# A Nanobody Against Elongation Factor Ts, One Question at a Time

What is the target? It is elongation factor Ts from a Patescibacteria group bacterium, possibly a single domain of it. In bacteria, this protein helps recycle elongation factor Tu during protein synthesis.

Target sequence: MTGRVYAYVHNGGQVGAMIAVMSETDFAAKSAEFEVLCKELCLQIASMNPKNIKALLKQAYIRDPKKTIAELIQEYSARFKEKIVVRALERFAVK

What is the binder? It is a nanobody of 113 residues. Both chains are numbered sequentially as shown, not by an antibody scheme.

Starting design: EVQLVESGGGVVQPGGSLRLSCVASRIDVSTKAMAWYRQTPGNQRDWLATIALAGFLFYADSVKGRFTVSRDNAKNTVYLQMNSLRPEDTALYYCRDLNNGYWGQGTLVTVSS

Predicted starting complex, target first:
Amino acid sequence: MTGRVYAYVHNGGQVGAMIAVMSETDFAAKSAEFEVLCKELCLQIASMNPKNIKALLKQAYIRDPKKTIAELIQEYSARFKEKIVVRALERFAVK
Amino acid sequence: EVQLVESGGGVVQPGGSLRLSCVASRIDVSTKAMAWYRQTPGNQRDWLATIALAGFLFYADSVKGRFTVSRDNAKNTVYLQMNSLRPEDTALYYCRDLNNGYWGQGTLVTVSS
């Protein structure tokens, strides 16, 4: 498995998130579409403060609450025809 | 028991405004992503707007620019300000705690001349 790390800090520097997301190939991991997924997952983490990866996966996707984060990841996985897995996440908040 | 109680619905002419309130008990709205939905007869509930942690705000395209979600943590209350109302905004409006899945009972908004 390969993958990438992505970090997001919200305006004003008061909250941020970092995620490690795995894929089967570097082709997927280095793509612009994979980066969009990573950014959306960081946005989710910053805005919803999941306790862990299991909690993240069960959350309603903040930008489209009709689907869960697990379902969002599965949509990308189907598009790439690759398994995509969240390996690690961290959230930081000043407050 | 957790309760979400919506109010502020009523009858209004097209172009008018209403402010809906959702008063919560036994949960703290300041630590939740709180959302508004609406439902018309024969259809599923449609998501409209969310106020999440750290001031994050999200809106469905159908209401962006017309509706504003906010909250007052001291009153444990979430608001939906609805401006430029149209007949298609007629619906039963619900408040929801997205973290725990709780729903309110709804408040009816009717937009007609």

Where does the starting design sit? In its modelled complex, CDR2 does most of the work. Phe56 of the binder packs on the target's His10, Val15, Leu43, Ala46 and Ser47, and binder Phe58 packs on target Leu43 and Ile62. Binder Leu53 pairs backbone to backbone with target Ser47 and also covers Met48 and Asn49. Around them, the binder's Thr50 meets target Ile62, Ala52 meets Ser47, Ala54 meets Val15, Ala33 meets Met48, and Trp47 meets Pro65. The site is largely greasy, with exposed backbone within reach.

How far can the answers be trusted? Structures and binding changes alike are computed predictions, and no measurement has confirmed them.

Each mutant below is compared with the best design so far.

## 1. Lys32His

Should the Lys32His mutant be considered a downgrade from the best design so far? Lys32 is in CDR1 of the binder and has no steady contact with the target.

Result: Yes, a downgrade is predicted, and the starting design stays in place. His32 touches nothing steadily either. Elsewhere, binder Phe58 trades target Leu43 for Ser47. These contacts do not really explain the drop.

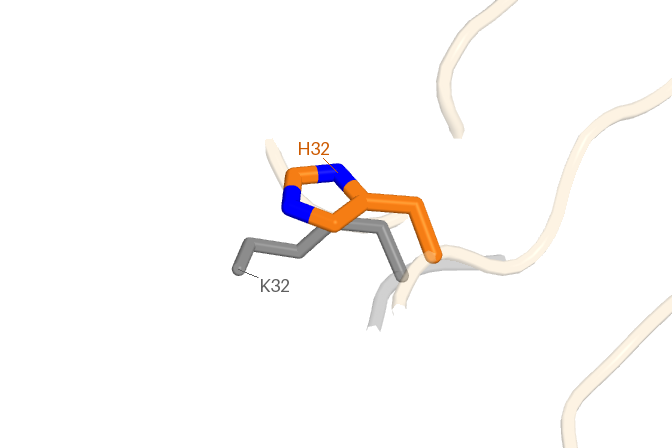
Close-up of Lys32His, with the old side chain in gray and the new one in orange; no target residue is close enough to be drawn in blue. Dashes in these pictures mark polar contacts in a single prediction; a bond that most other predictions lack is treated as absent in the text.

## 2. Ala33Leu

Thinking about Ala33Leu for the binder: is it worth it? Ala33, in CDR1, is a small residue packed against target Met48.

Result: Probably not; binding is predicted to fall sharply, and the substitution is dropped. The model finds no trustworthy placement for Leu33, so no new contacts can be read. A likely reason is size: the larger side chain may not fit where Ala does.

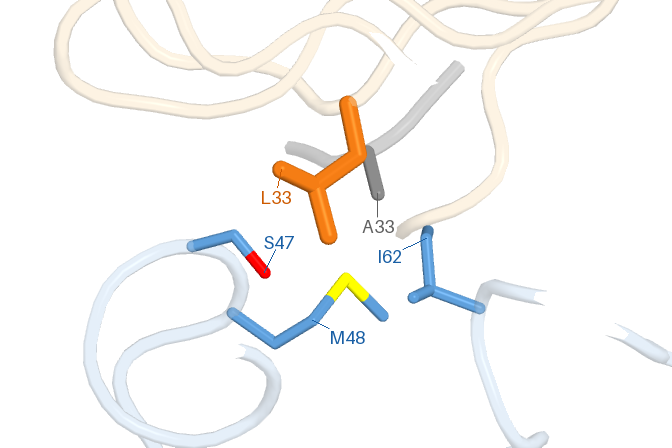
Close-up of Ala33Leu with target Ser47, Met48 and Ile62.

## 3. Ala54Gly and Phe56Ile

What is the expected affinity change when Ala54Gly and Phe56Ile are made together? Both positions are in CDR2. Ala54 packs on target Val15, while Phe56 covers His10, Val15, Leu43, Ala46 and Ser47.

Result: An increase is predicted, and this mutant becomes the best design so far. Gly54 only grazes target His10 and Val15. Ile56 keeps all of Phe56's partners except Ser47, which binder Phe58 now covers. Ile may suit this greasy patch with less bulk, but the pair cannot be separated here.

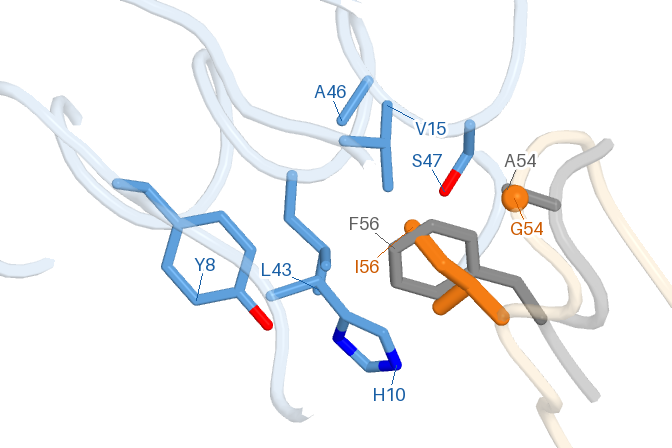
Close-up of Phe56Ile and Ala54Gly with target Tyr8, His10, Val15, Leu43, Ala46 and Ser47.

## 4. Leu53Ile

What does Leu53Ile do to the strength of the complex? Leu53, in CDR2, forms a backbone-to-backbone hydrogen bond with target Ser47 and packs on Ser47, Met48, Asn49 and Arg91.

Result: It is predicted to weaken the complex, so Leu53 is kept. Ile53 retains the backbone bond and the packing on Ser47 and Met48, but loses Asn49 and Arg91. The branched side chain probably reaches less of the target in this pose.

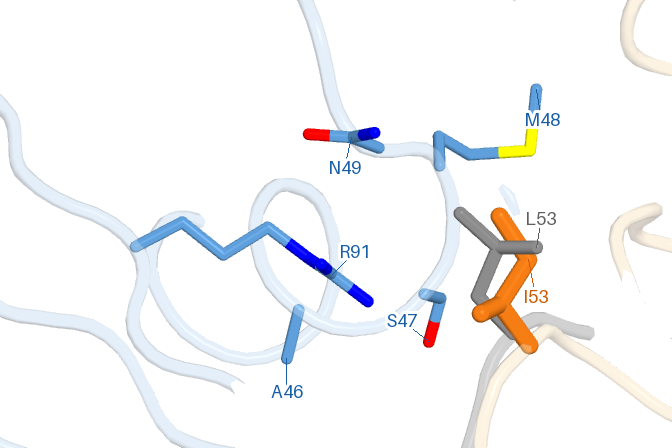
Close-up of Leu53Ile with target Ala46, Ser47, Met48, Asn49 and Arg91.

## 5. Gly54Ala

How does Gly54Ala affect the affinity of the binder for the target? Gly54 merely grazes target His10 and Val15. The substitution restores the starting residue, now beside Ile56.

Result: Affinity is predicted to increase, and the mutant is carried forward. Ala54 packs on target Val15. In exchange, Ile56 gives up Val15 and Phe58 gives up Ser47. The added methyl group may fill space against Val15 better than Gly can, though the contacts are a mixed account.

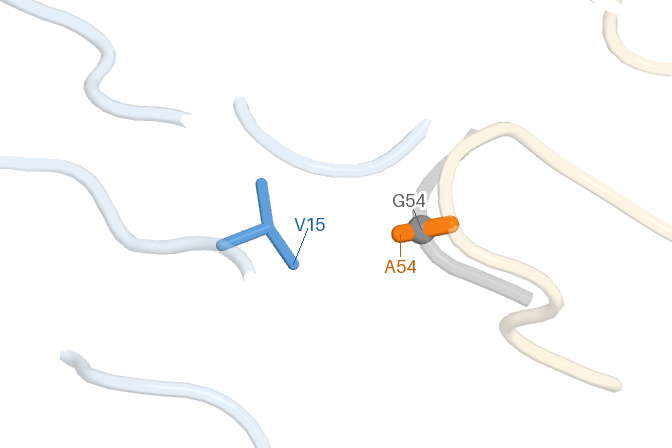
Close-up of Gly54Ala with target Val15.

## 6. Ile56Leu, Phe58Leu, Leu98Met and Asn99Glu

Does the mutant carrying Ile56Leu, Phe58Leu, Leu98Met and Asn99Glu retain, exceed or fall short of the binding of the best design so far? In CDR2, Ile56 packs on target His10 and Ala46, and Phe58 on Leu43 and Ile62. In CDR3, Leu98 grazes Met48 and Ile62, while the side chain of Asn99 hydrogen-bonds to the backbone of Met48.

Result: It is predicted to fall far short, and none of the four is kept. Leu56 and Met98 pack well enough, but Leu58 only brushes its neighbors and Glu99 loses the hydrogen bond. Leu53 also loses its backbone bond to Ser47. Losing an aromatic ring at 58 may contribute, but the four effects cannot be divided.

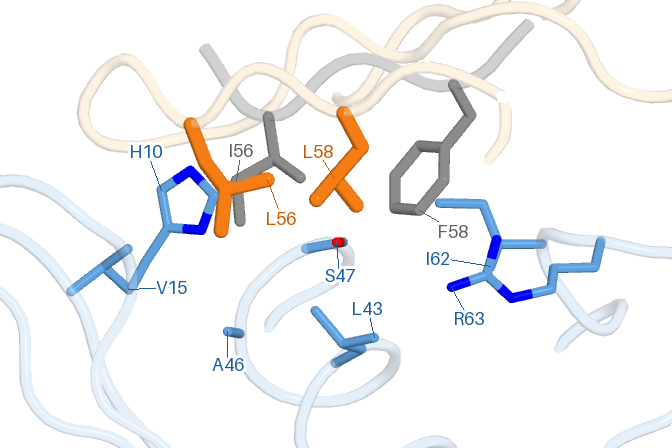
Close-up of Ile56Leu and Phe58Leu with target His10, Val15, Leu43, Ala46, Ser47, Ile62 and Arg63.

## 7. Thr50Val, Leu53Val, Phe58Leu and Leu98Ile

Would a mutant with Thr50Val, Leu53Val, Phe58Leu and Leu98Ile be a downgrade from the best design so far? Thr50 packs on target Ile62. Leu53 holds Ser47 through the backbone and covers Met48 and Asn49. Phe58 sits on Leu43 and Ile62, and Leu98 lightly touches Met48 and Ile62.

Result: Yes, a large downgrade is predicted, and the design is unchanged. The modelled complex is too uncertain to give contacts for any of the new residues. Three of the four substitutions trim side chains at the interface, which may leave it underfilled, but no single one can be blamed.

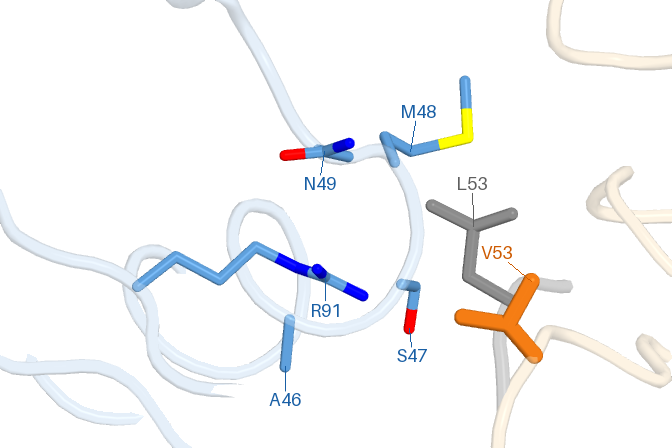
Close-up of Leu53Val with target Ala46, Ser47, Met48, Asn49 and Arg91.

## 8. Leu53Ile again, now beside Ala54

Is Leu53Ile worth trying now that residue 54 is Ala? Leu53 still makes its backbone bond to target Ser47 and packs on Ser47, Met48 and Asn49.

Result: Probably not; a large loss of binding is predicted, and Leu53 remains. Ile53 keeps the backbone bond, Ser47 and Met48, but not Asn49. Binder Ala33 also leaves Met48, although Leu98 packs there instead. As before, the branched shape seems to fit this pose less well.

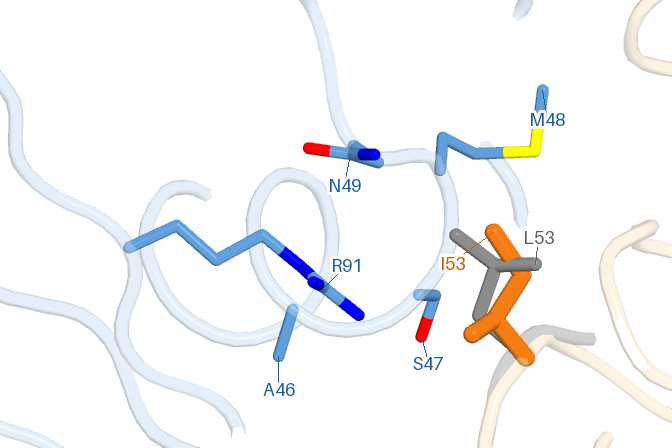
Close-up of Leu53Ile with target Ala46, Ser47, Met48, Asn49 and Arg91.

## 9. Leu57Ile

What is the expected affinity change for the Leu57Ile mutant? Leu57, in CDR2 between two contact residues, has no steady contact of its own.

Result: A large decrease is predicted, so the substitution is not adopted. Ile57 makes no steady contact either, and neighboring Ile56 even gains packing on target Ser47. The contacts leave the loss unexplained.

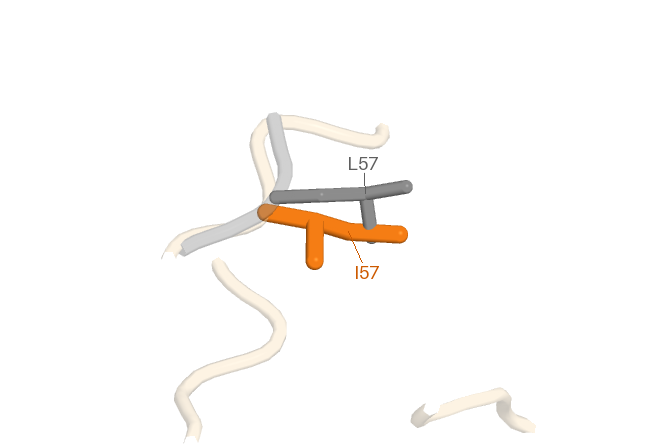
Close-up of Leu57Ile; no target residue is close enough to be drawn.

## 10. Phe58Asn

What does Phe58Asn do to the strength of the complex? Phe58 lays its aromatic ring on target Leu43 and Ile62.

Result: It is predicted to weaken the complex greatly, and Phe58 stays. No reliable pose emerges for Asn58. A small polar side chain is probably a poor replacement for a ring against two greasy residues.

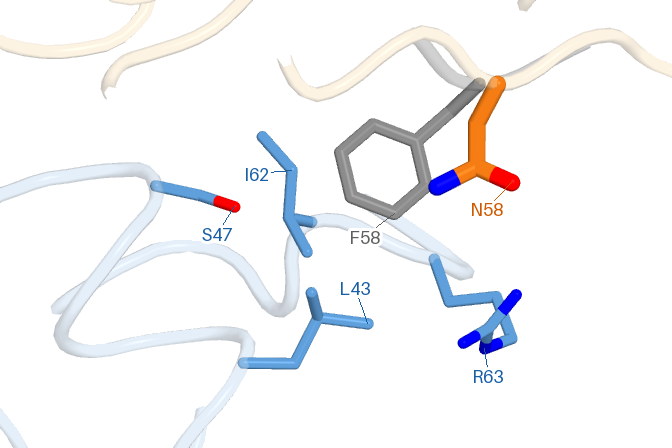
Close-up of Phe58Asn, laid onto the earlier design's pose, with target Leu43, Ser47, Ile62 and Arg63.

## 11. Ala33Val and Phe58Leu

How do Ala33Val and Phe58Leu together affect affinity? Ala33 packs on target Met48, and Phe58 on Leu43 and Ile62.

Result: Affinity is predicted to decrease sharply, and neither is carried forward. Val33 still meets Met48, but Leu58 reaches only Ile62. Binder Asn99 loses its hydrogen bond to the Met48 backbone, while Ile56 gains Val15. Leu may simply cover less surface than Phe, though the share due to Val33 is unknown.

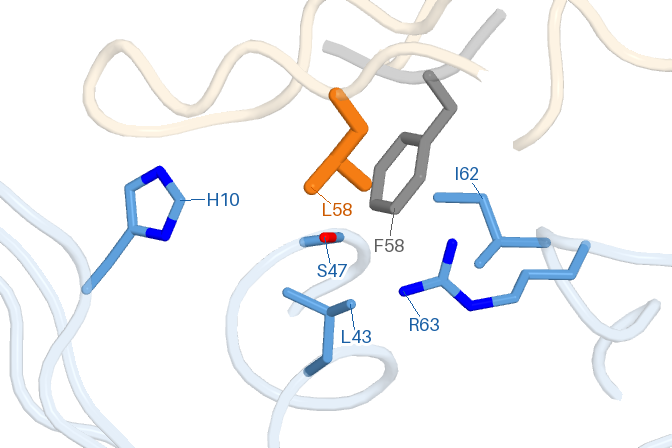
Close-up of Phe58Leu with target His10, Leu43, Ser47, Ile62 and Arg63.

## 12. Ala52Gly

Does the Ala52Gly mutant retain, exceed or fall short of the binding of the best design so far? Ala52, in CDR2, packs its methyl group on target Ser47.

Result: It is predicted to fall far short, so Ala52 is retained. Gly52 barely reaches Ser47. Binder Trp47 gains Arg63 and Ile56 gains Ser47, without rescuing the prediction. In this pose, the lost methyl contact may matter.

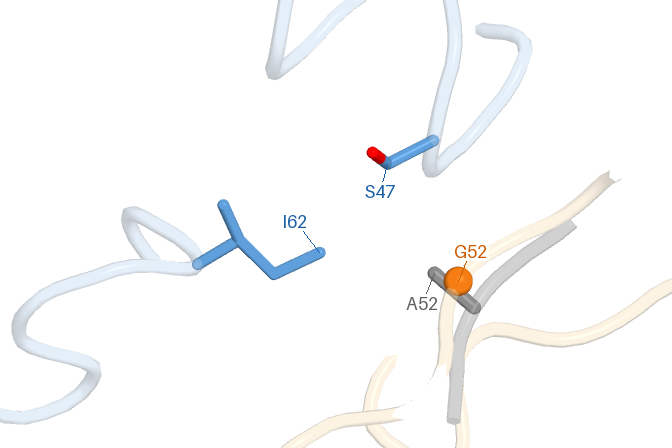
Close-up of Ala52Gly with target Ser47 and Ile62.

## 13. Asp28Ile, Leu53Ile, Ala54Gly and Ile56Tyr

Should the mutant combining Asp28Ile, Leu53Ile, Ala54Gly and Ile56Tyr be considered a downgrade? Asp28, in CDR1, has no steady contact. Leu53 holds target Ser47 and covers Met48 and Asn49, Ala54 packs on Val15, and Ile56 packs on His10 and Ala46.

Result: No, an upgrade is predicted, and all four substitutions are carried forward. The binder shifts on the target. Tyr56 now packs on Gln14, Val15, Ala93 and Lys95, and its side chain hydrogen-bonds to the Lys95 backbone. Gly54 makes a backbone hydrogen bond to Lys95, Ile53 only skims Arg91, and Ile28 touches nothing steadily. Binder Tyr37 now bonds to the Ile62 backbone and packs on Pro65. Tyr56's polar hydroxyl plausibly favors the new pose, but the four were not tested apart.

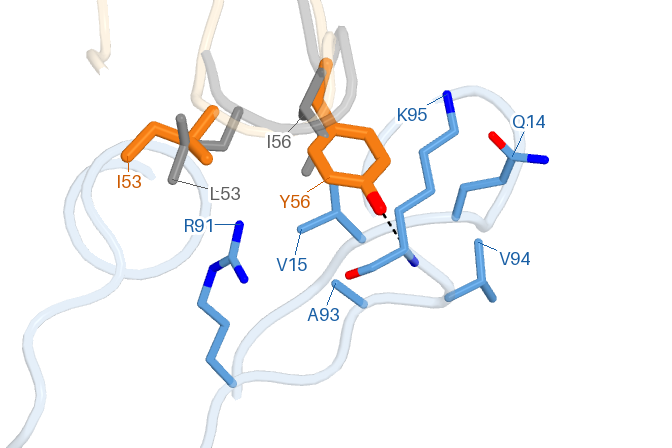
Close-up of Ile56Tyr and Leu53Ile, with the old binder laid onto the new pose, and target Gln14, Val15, Arg91, Ala93, Val94 and Lys95.

## 14. Leu98Ile

Is Leu98Ile worth making in the shifted pose? Leu98, in CDR3, packs on target Met48 and Ile62.

Result: Probably not; binding is predicted to fall by a large margin, and Leu98 is kept. Ile98 holds Met48 but loses Ile62, while binder Arg96 gains Pro65. Ile's different branching may keep it from filling both contacts at once.

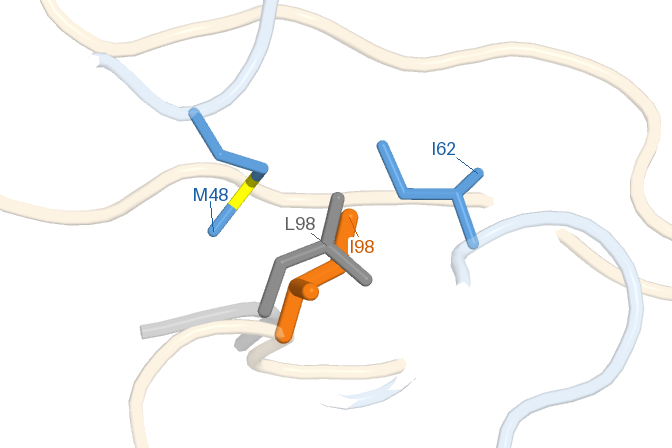
Close-up of Leu98Ile with target Met48 and Ile62.

## 15. Ala52Gly again, in the shifted pose

What affinity change is expected for Ala52Gly now? Ala52 again packs on target Ser47, but its neighbors are Ile53 and Gly54.

Result: An increase is predicted, and Gly52 joins the best design so far. Gly52 itself only skims Ser47. Next to it, Ile53 gains a backbone-to-backbone hydrogen bond with Ser47 and packs on Met48 and Asn49. Less bulk at 52 may let Ile53 settle closer in this pose.

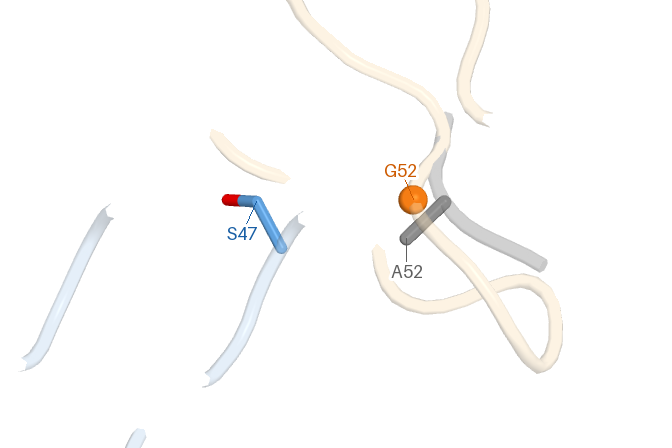
Close-up of Ala52Gly with target Ser47.

## 16. Tyr56Phe

What does Tyr56Phe do to the strength of the complex? Tyr56 packs on target Gln14, Val15, Ala93 and Lys95, and its side chain hydrogen-bonds to the backbone of Gln14 and Lys95. The substitution removes only the hydroxyl group.

Result: It is predicted to weaken the complex greatly, and Tyr56 stays. The pose shifts, and Phe56 packs on His10, Val15, Leu43, Ala46 and Ser47 instead. Tyr37 loses its bond to the Ile62 backbone. Phe cannot make the side-chain hydrogen bonds that Tyr makes, which likely explains much of the loss.

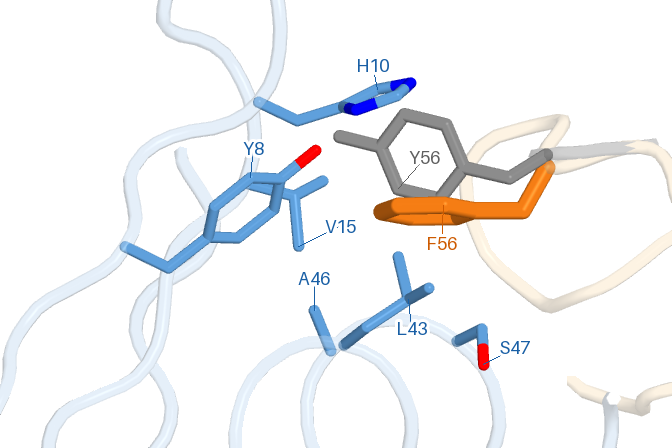
Close-up of Tyr56Phe, with the old binder laid onto the new pose, and target Tyr8, His10, Val15, Leu43, Ala46 and Ser47.

## 17. Gly52Gln and Phe58Glu

How do Gly52Gln and Phe58Glu together affect affinity? Gly52 grazes target Ser47. Phe58 now packs on His10, Leu43, Ala46 and Ser47.

Result: Affinity is predicted to decrease sharply, and both are dropped. Neither new side chain can be placed with confidence. A charged Glu is likely ill suited to Phe58's greasy surroundings, though the bulk of Gln52 may also contribute.

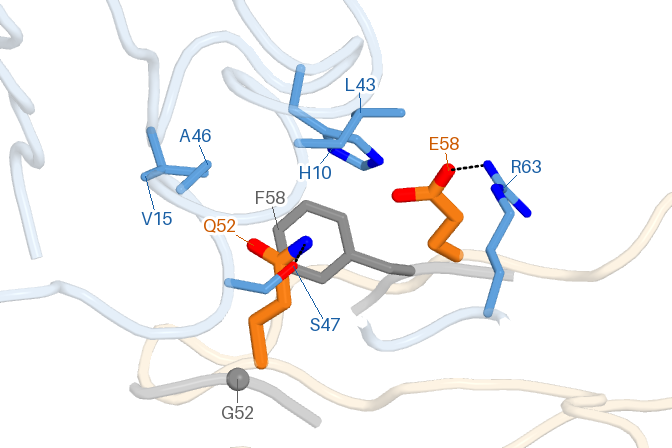
Close-up of Phe58Glu and Gly52Gln with target His10, Val15, Leu43, Ala46, Ser47 and Arg63.

## 18. Thr50Gln

Does the Thr50Gln mutant retain, exceed or fall short of the binding of the best design so far? Thr50 lightly touches target Ser47 and Ile62.

Result: It is predicted to fall far short, so Thr50 remains. The Gln50 side chain gains a hydrogen bond to the Ser47 backbone. However, Ile53 loses its backbone bond to Arg91, Phe58 loses Leu43, and Leu98 loses Ile62. The longer side chain may disturb its neighbors more than its new bond repays.

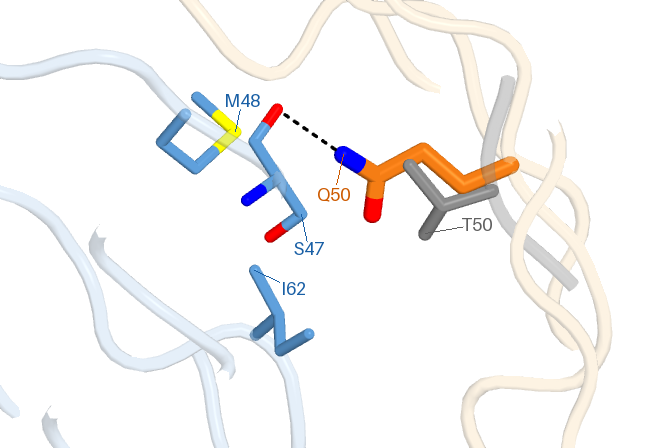
Close-up of Thr50Gln with target Ser47, Met48 and Ile62.

## 19. Thr50Ala, Leu57His, Phe58Met and Arg96Lys

Would a mutant with Thr50Ala, Leu57His, Phe58Met and Arg96Lys be a downgrade? Thr50 brushes target Ser47 and Ile62, and Leu57 makes a backbone hydrogen bond to His10. Phe58 packs on His10, Leu43, Ala46 and Ser47, and Arg96, in CDR3, brushes Ala60 and Pro65.

Result: Yes, a large downgrade is predicted, and nothing is carried forward. No dependable pose is available for the new residues. Losing Phe58's ring may be part of the reason, but the four changes cannot be untangled.

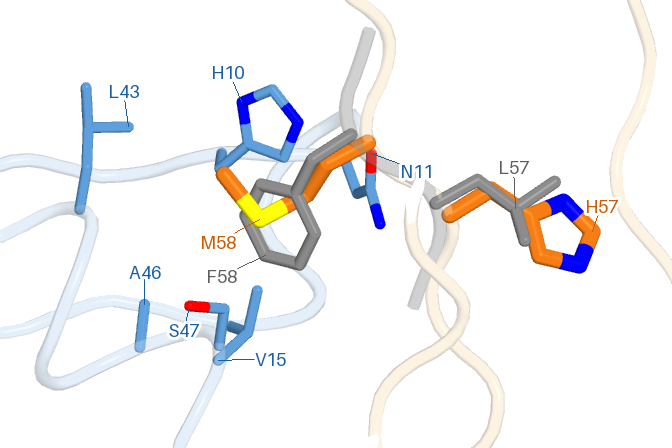
Close-up of Phe58Met and Leu57His with target His10, Asn11, Val15, Leu43, Ala46 and Ser47.

## Which design is best overall?

It is the mutant from question 15, predicted to bind far better than the starting design. It differs by Asp28Ile, Ala52Gly, Leu53Ile, Ala54Gly and Phe56Tyr.

Final design: EVQLVESGGGVVQPGGSLRLSCVASRIIVSTKAMAWYRQTPGNQRDWLATIGIGGYLFYADSVKGRFTVSRDNAKNTVYLQMNSLRPEDTALYYCRDLNNGYWGQGTLVTVSS

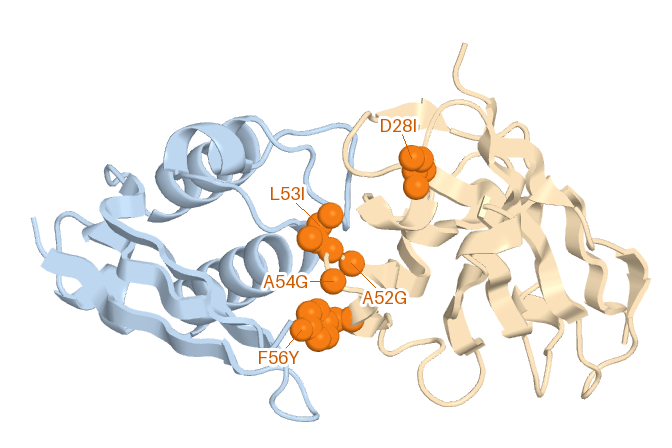
The whole final complex, with the target in pale blue, the binder in pale orange and the side chains that differ from the start as orange spheres.

## What does this target want from a binder?

The predictions favor a CDR2 that combines greasy packing with hydrogen bonds to exposed backbone. Position 56 shows this best: Tyr packs beside target Val15 and bonds to the backbone of Gln14 and Lys95, and removing its hydroxyl alone is costly. Position 58 favors Phe over target Leu43 and its neighbors. Asn fails there alone, while Leu, Met and Glu appear only in losing combinations.

Position 98 favors Leu, which spans target Met48 and Ile62; Ile alone does worse. Position 33 favors small Ala against Met48, since Leu is predicted to be harmful, and Val is unproven because it was tried only alongside another change. Thr suits position 50 better than the longer Gln, with Val and Ala tested only in mixtures. Framework residues Tyr37, Trp47 and Trp103 complete the modelled contact around target Ile62, Arg63 and Pro65.

Positions 52, 53 and 54 depend on the pose. Ile53 and Gly52 each look harmful in the earlier pose, yet both belong to the final one, where Ile53 bonds through its backbone to target Ser47 and Arg91. Gly54 comes with that pose, but was not isolated in it. The contribution of Ile28 is also unknown.

What is best avoided? The predictions argue against extra bulk at 33, loss of the ring at 58 and loss of the hydroxyl at 56. They also advise caution at Lys32 and Leu57, where substitutions hurt for reasons the contacts do not show. Finally, a substitution that fails in one pose deserves another look if the pose changes.